Biochemist: The target is a multicopper oxidase domain-containing protein from Clostridium.

Its sequence: MTKVTYNLTFKMPHFNFFTMNGKCYPSTDPLEVCYGDTVKVRFCNIQIHHHPIHLHGHQFKVVGADGFPIRKETQIYKNTILVASEETWAIEFIAKNPGIWPMHCHMPHHVTNNAAPGVGGMFTTVNYIDK

The starting minibinder: SALAWRRFRRRLRLLRALAAQNPDVIDELIAFVAEALANFNDDDDDDDDDDDYETHDQVIVLGGGGPVNFMVIYVTRRSRRRRRRHQ

Predicted structure:
């Protein structure tokens, strides 16, 4: 078990771990959904890097930005949303494609653990579960 | 409201600056953002259908690089319950 909260204290701007809820993949928590659910995901980017977040296997509607609801008539379907520094976004999708589906930042170096080989960092999965 | 979002951003920037100096603040930052997201943007656009839906609060933090590089996800799911047998 790894807590990616260790203070490197001395402002090492080249030392980067990209996290979801304080964790790097494979320690990130999956989004557990049931078939037929309406799934709403809210992002907040608390840092200075942009994060284009991509969801596999589904399209989502963009339903809110910075606490402002987006009118249903103007909502569009996307599979990637750019969450810029300090922005919040809300997306919504219907869980109708069972499987295990990645959701991750589409910047390749953001899905690593300090540039180590293999998938890490800002990566999780949408997992269909039984209820 | 716009004022609520300005207050949120101000507090976010403060906690981020503190977390850069003290990693023990990171959990407080995540909790603050998760609570704020739970109180916004969850309009009731389709919960008037029947009373079987459920909302599950899941917080998924997306952070970028270093001790203060986080992105917080708050996940709300709403299940569609099976229809009851008619009586």
């Amino acid at each position: 078990m790894t807590k990616v909260t260790y203070n490197l204290t001395f402002k090492m701007p080249h030392f980067n771990f990209f996290t979801m809820n304080g964790k790097c993949y494979p320690s990130t928590d999956p989004l557990e959904v049931c078939y037929g659910d309406t799934v709403k995901v809210r992002f907040c980017n608390i840092q200075i890097h942009h994060h284009p977040i991509h969801l596999h296997g589904h399209q989502f509607k963009v339903v809110g930005a910075d606490g402002f609801p987006i009118r249903k008539e103007t909502q569009i379907y996307k599979n990637t949303i750019l969450v810029a520094s300090e922005e919040t976004w809300a997306i919504e999708f219907i869980a109708k494609n069972p499987g295990i589906w990645p959701m991750h930042c589409h910047m390749p170096h953001h899905v690593t653990n300090n540039a180590a080989p293999g998938v890490g960092g800002m990566f999780t999965t949408v997992n269909y579960i039984d209820k | 409201s716009a004022l609520a979002w300005r207050r949120f951003r101000r507090r976010l920037r403060l906690l981020r600056a503190l977390a850069a100096q003290n990693p023990d603040v990171i959990d407080e930052l995540i909790a603050f953002v998760a609570e704020a997201l739970a109180n916004f943007n969850d309009d009731d656009d389709d919960d008037d259908d029947d009373d079987d839906y459920e909302t599950h609060d899941q917080v998924i933090v997306l952070g970028g690089g270093g001790p203060v590089n986080f992105m917080v996800i708050y996940v709300t799911r709403r299940s569609r319950r099976r229809r009851r047998r008619h009586q």

Structural biologist: All structures and binding outcomes here are computed predictions, not measurements.

Biochemist: What happens with Q58H and G64Y in the binder?

Structural biologist: Q58, in strand 1, grazes target P30, L31 and E32, while loop residue G64 brushes target T19 and Q47. The predicted effect is neutral. The pose shifts, putting H58 against target L31 and V41, and Y64 against target P13, F15 and Q47. These added contacts bring no net gain, so the starting design remains the current lead.

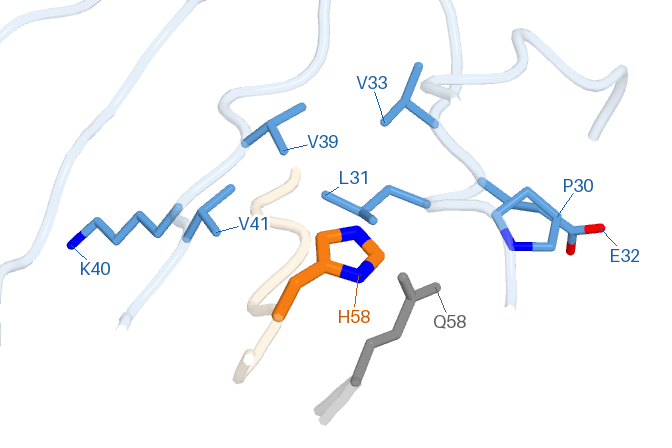
Q58H near target L31, K40 and V41, with the old side chain gray, the new one orange and target residues blue. In every panel, a dashed line is a polar contact in that particular model; the text follows the consensus of the predictions, so the two can differ.

Biochemist: How about R9Q with R16Y, in helix 1?

Structural biologist: R9 hardly reaches target E86, but R16 forms a salt bridge with it and hydrogen-bonds to the target's I46 backbone. Here the predicted effect is negative, and the mutant cannot be placed reliably. Losing the salt bridge is a plausible cause, though either substitution could contribute.

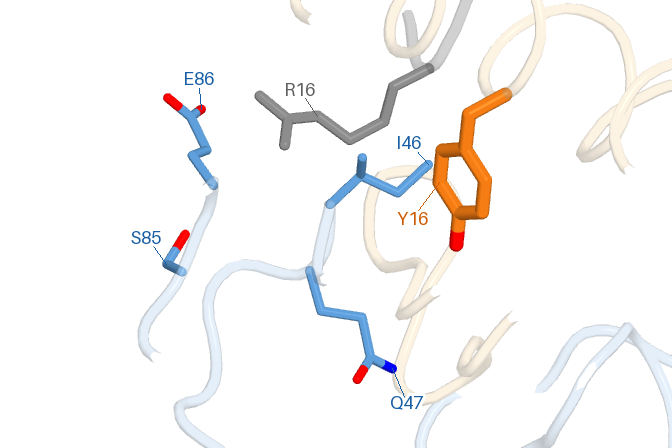
R16Y beside target I46, Q47 and E86.

Biochemist: And D43G?

Structural biologist: This loop aspartate pairs with target K40. Removing it has a neutral predicted effect. Glycine only skims K40, suggesting that the salt bridge is dispensable.

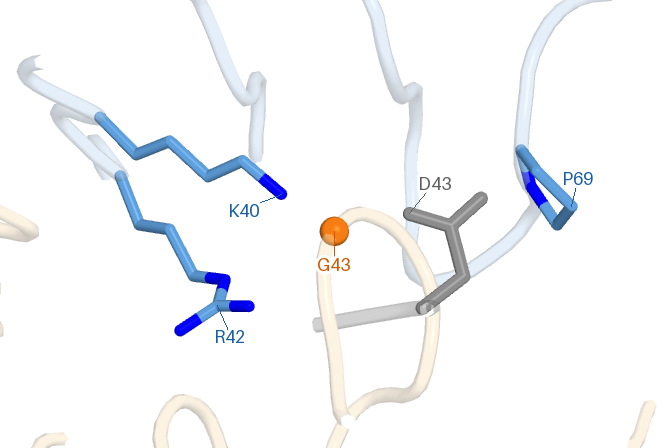
D43G near target K40, R42 and P69.

Biochemist: What does L29N do?

Structural biologist: L29, in helix 2, rests on target I46. The predicted effect is negative. No dependable pose emerges, but a polar amide probably makes a poor partner for that hydrophobic isoleucine.

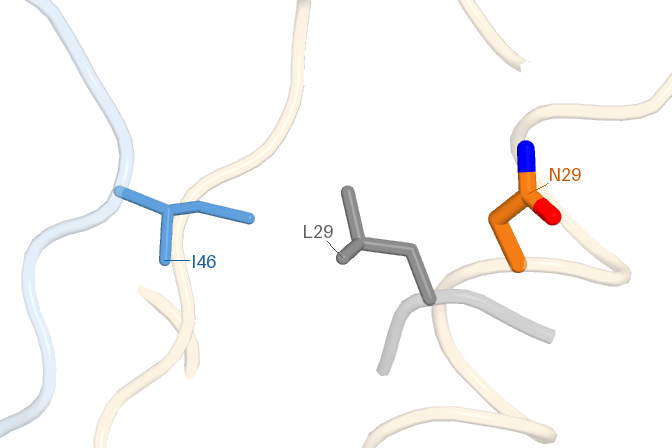
L29N beside target I46.

Biochemist: What about S79H?

Structural biologist: S79, in strand 2, lightly touches target D37. The prediction is neutral. Histidine finds no lasting partner, and there was apparently little to lose.

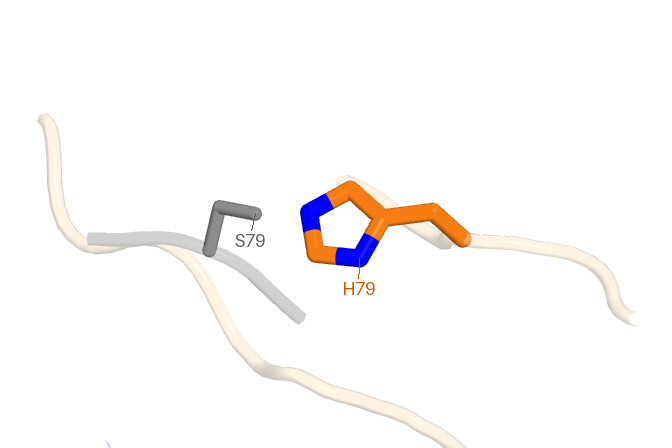
S79H, with the old binder overlaid on the new pose.

Biochemist: And I26L together with D57H?

Structural biologist: Neither I26 in helix 2 nor D57 in strand 1 has a stable target contact. The predicted effect is strongly positive, making this mutant the current lead. The new residues lack stable contacts too, but the pose shifts. Strand 1 gives up contacts with target M20 and N21 and gains others with D29 and E32, while binder R16 settles against target I46. Direct contacts don't explain the gain or reveal which substitution matters.

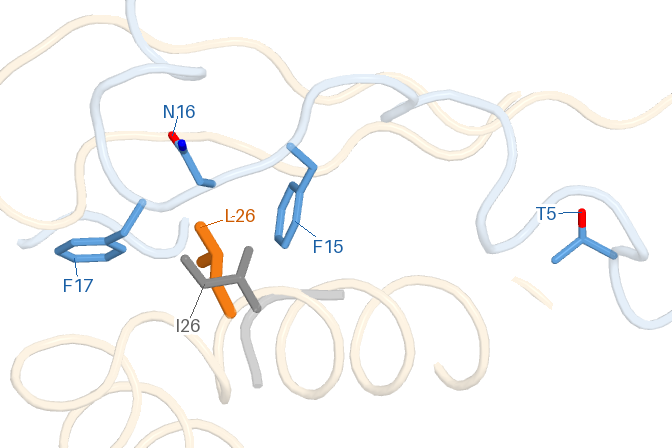
I26L with target T5, F15, N16 and F17.

Biochemist: On that background, what do W5L and G66Y do?

Structural biologist: W5, in helix 1, lies against target D66, and loop residue G66 has no regular partner. Their predicted effect is positive, so both join the current lead. L5 still meets target D66, and Y66 makes no consistent contact. In the adjusted pose, binder R9 gains a salt bridge to target D66 and a hydrogen bond to the E86 backbone, while binder N69 meets target H51. Those may explain the benefit, which belongs to the pair.

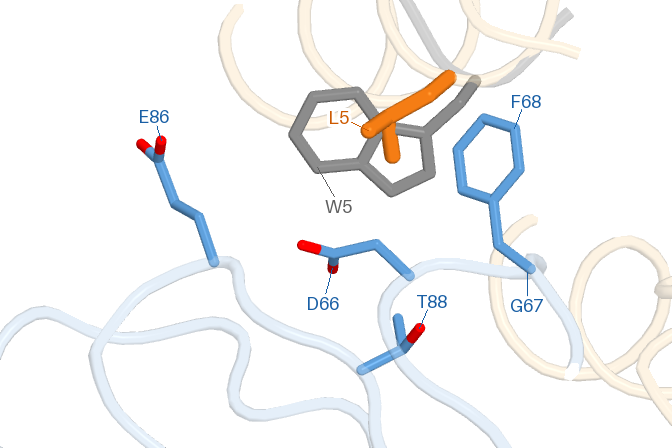
W5L near target D66, G67 and F68.

Biochemist: What about G63L in strand 1?

Structural biologist: G63 just brushes target K23 and M122. Leucine has a strongly negative predicted effect. It hydrogen-bonds through its backbone to target T19 and presses on T19 and G22, while binder R16 and V33 lose their packing against target I46. It seems to draw the strand toward its starting arrangement at the expense of the helices.

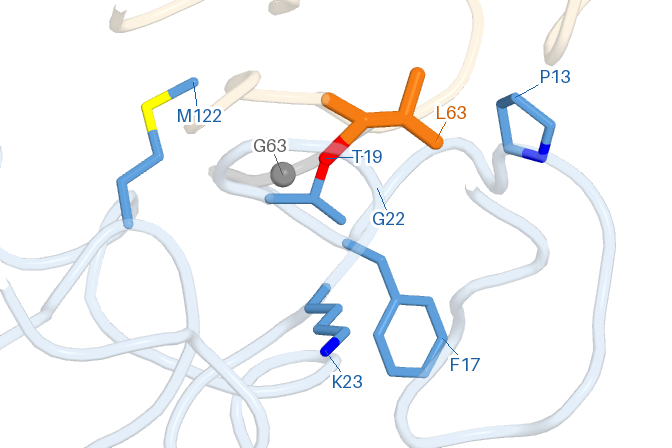
G63L among target T19, G22, K23 and M122.

Biochemist: And L5P with M71N?

Structural biologist: L5 touches target D66, while M71, in strand 2, nestles among target F43, N45, H51, I53 and V83. The predicted effect is large and negative. The binder docks differently, with P5 on target F68 and N71 disengaged. Asparagine probably suits that largely hydrophobic pocket poorly, and proline may also disturb the helix.

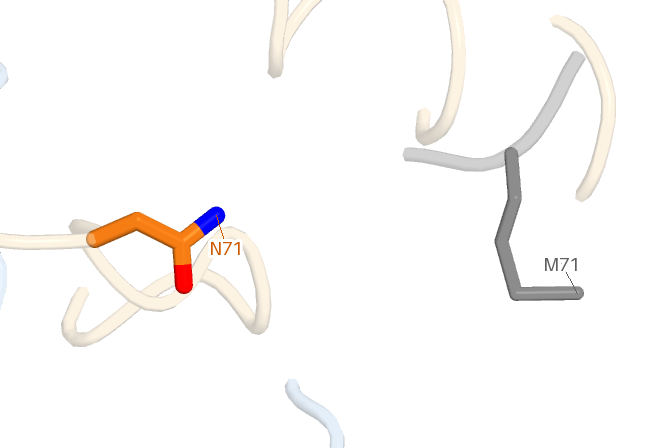
M71N, with the old binder superimposed on the new pose.

Biochemist: How does V72F fare?

Structural biologist: V72 pairs backbone to backbone with target C44 and leans on target I46. This substitution is strongly negative in the prediction. The binder adopts another pose, where F72 merely grazes target M12. The ring may be too bulky to let strand 2 pair as before.

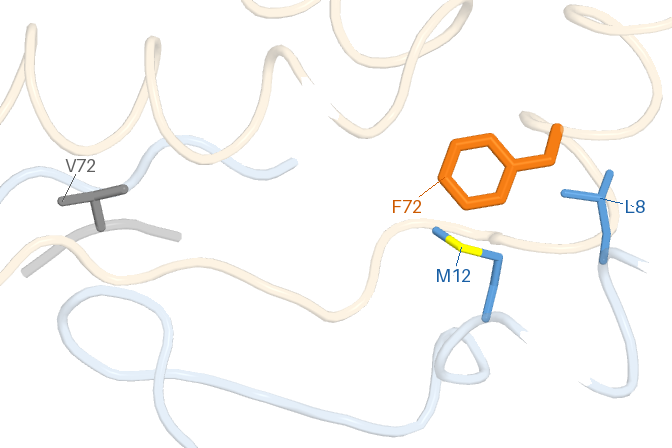
V72F near target L8 and M12, with the old binder overlaid on the new pose.

Biochemist: What about G63R?

Structural biologist: Again, the glycine has only glancing contact with target K23 and M122. The predicted effect is positive, and R63 enters the current lead. The pose shifts, though arginine itself only skims target C24, G121 and M122, which hardly explains the gain. Binder Y66 now reaches target N114, so the benefit may be indirect.

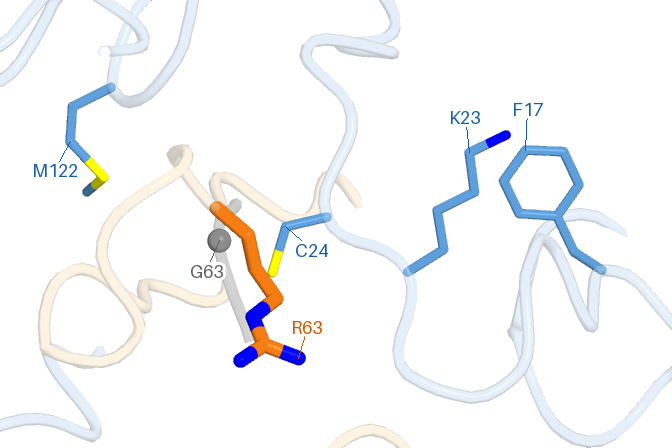
G63R near target K23, C24 and M122.

Biochemist: Suppose R63L comes with Y66G?

Structural biologist: R63 has those light contacts, and Y66 both lies against target N114 and hydrogen-bonds to it. Together they have a strongly negative predicted effect. L63 bonds to target T19, G66 loses target N114, and binder N69 stops packing against target H51 and H110. Leucine again appears to favor the alternative strand placement.

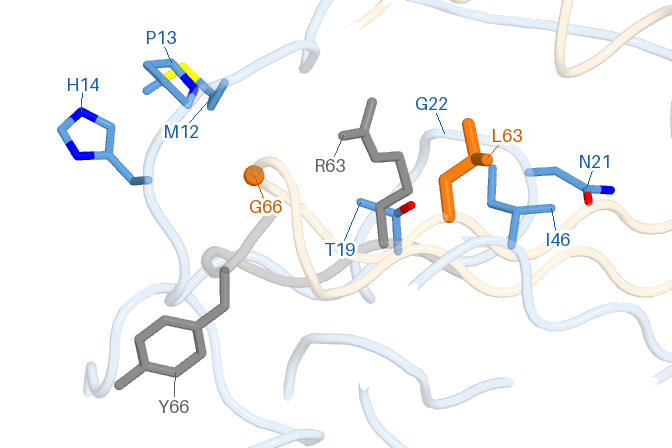
R63L and Y66G near target P13, T19 and G22, with the old binder overlaid on the new pose.

Biochemist: And E54D plus V75R?

Structural biologist: E54, in strand 1, forms a salt bridge with target K131, and V75, in strand 2, sits against target L31. The predicted effect is sharply negative. The binder sits differently, and neither new residue holds a contact. Aspartate may be too short for the bridge, or arginine too large and charged for the hydrophobic site.

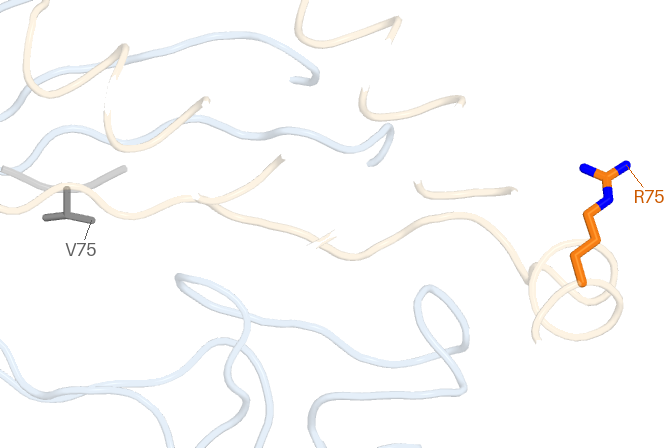
V75R, with the old binder superimposed on the new pose.

Biochemist: What about two loop substitutions, G64A and Y66G?

Structural biologist: G64 grazes target C24, G121 and M122, while Y66 holds target N114. This mutant's predicted effect is negative. A64 gains packing against target H110 and M122, but G66 has no partner, and binder V68 loses its packing with target I48 and H49. The losses presumably outweigh whatever the methyl group adds.

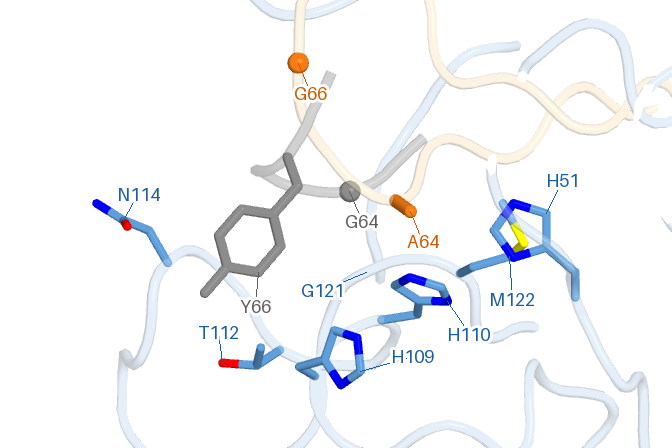
G64A and Y66G near target H110, N114 and M122.

Biochemist: And R63L with R78W?

Structural biologist: R63 lightly touches the patch around target M122, and R78, in strand 2, pairs with the backbone of target T38. The prediction is strongly negative. L63 bonds to target T19 once more, and W78 loses the strand pairing. Every mutant with L63 has fared badly, so tryptophan need not be responsible.

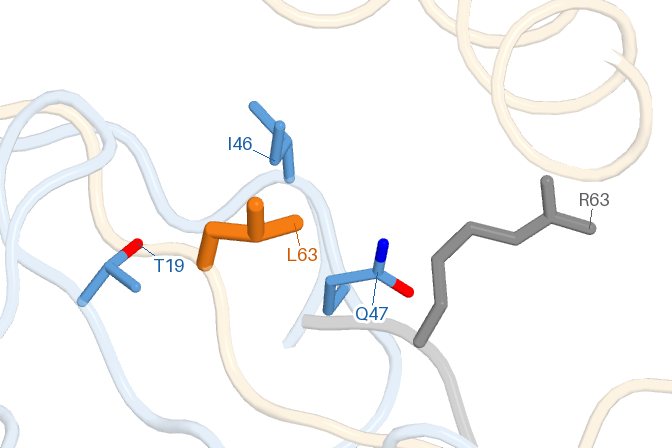
R63L with target T19, I46 and Q47, the old binder overlaid on the new pose.

Biochemist: What does Y66G do alone?

Structural biologist: It removes the tyrosine that contacts target N114, and the predicted effect is negative. Glycine holds nothing steadily, and packing is also lost between binder V68 and target I48, and between binder N69 and target H110. This isolates a contribution from Y66 in the current lead, probably as an anchor for the loop.

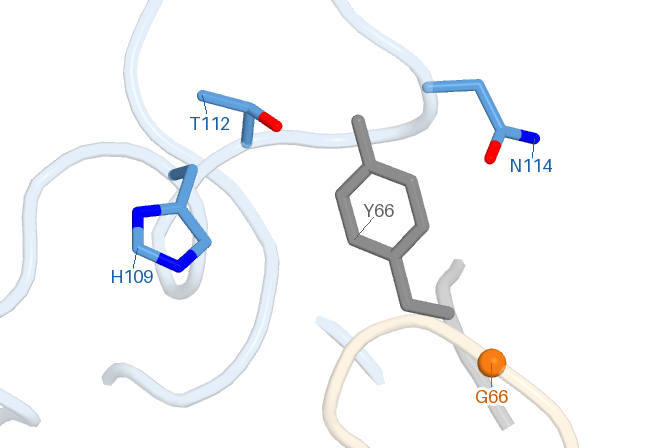
Y66G near target H109, T112 and N114.

Biochemist: How about S79D?

Structural biologist: In the current lead, S79 hydrogen-bonds to target D37. A large negative effect is predicted. Aspartate puts a negative charge beside that carboxylate, and the pose shifts, costing binder L37 and V68 some packing. Repulsion is the likely cause, which fits histidine being tolerated, albeit in an earlier pose.

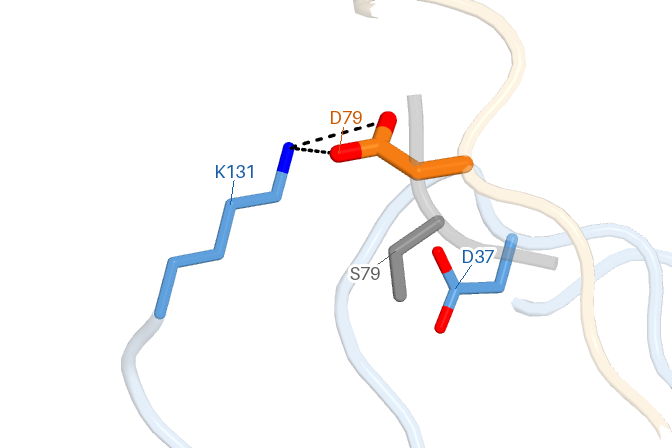
S79D near target D37 and K131.

Biochemist: And G64A combined with R78W?

Structural biologist: G64 skims target G121 and M122, and R78 pairs with target T38. The predicted effect is strongly negative. A64 meets target H110 and M122, while W78 keeps the backbone pairing and lies against target T38 and K40. As the pose shifts, however, binder V68 loses its packing with target I48 and H49, and binder N69 with target H110. Disturbing that loop may matter, but neither substitution can be blamed alone.

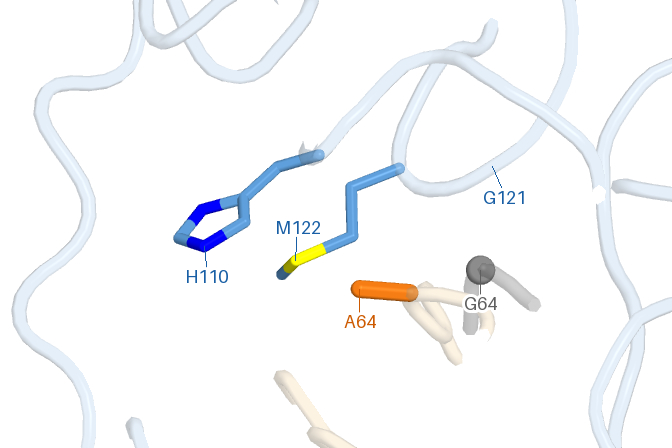
G64A beside target H110, G121 and M122.

Biochemist: What does D43G do in the current lead?

Structural biologist: D43 forms a salt bridge with target K40 but also sits near the like charge of target E92. The predicted effect is neutral, so D43 stays. Glycine hydrogen-bonds to K40 through its backbone, and losing an attraction and a repulsion together may roughly cancel.

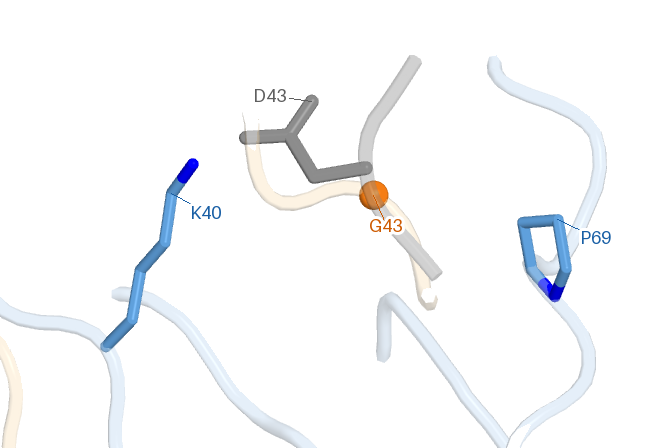
D43G near target K40 and P69.

Biochemist: Which design comes out best overall?

Structural biologist: The one carrying W5L, I26L, D57H, G63R and G66Y, whose predicted binding is far better than the starting design's.

Its sequence: SALALRRFRRRLRLLRALAAQNPDVLDELIAFVAEALANFNDDDDDDDDDDDYETHHQVIVLRGGYPVNFMVIYVTRRSRRRRRRHQ

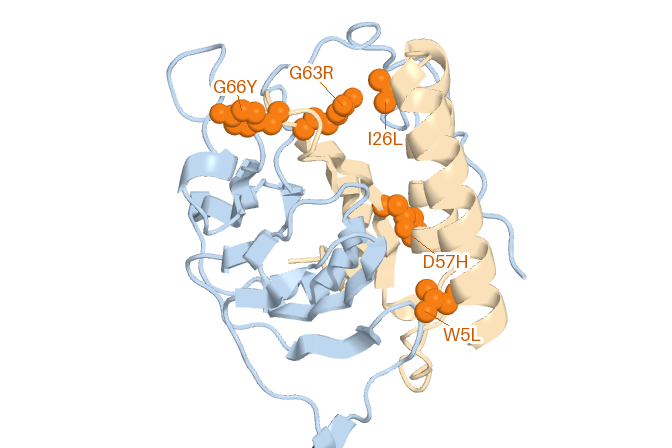
The final complex, with the target pale blue, the binder pale orange and side chains that differ from the start as orange spheres.

Biochemist: So what does this target want from a binder?

Structural biologist: The predictions favor a binder strand, residues 70 to 78, whose backbone pairs along target T38 to I46. Moderately sized hydrophobic side chains appear to suit it: M71 in the pocket around target F43 and I53, a compact V72, and V75 against target L31. From the helices, binder L29 and V33 cover target I46, while arginines at 9, 13 and 16 complement target D66 and E86.

They also favor L26 and H57 as a pair, arginine at binder position 63, tyrosine at 66 to reach target N114, and an uncharged hydrogen-bonding residue at 79. The binder's D43 side chain looks optional. They argue against leucine at 63, a bulky ring at 72, asparagine at 29 and an acid beside target D37. With less certainty, because the substitutions came in pairs, they also favor keeping binder R16, E54, G64 and R78, and avoiding polar or charged residues at 71 and 75.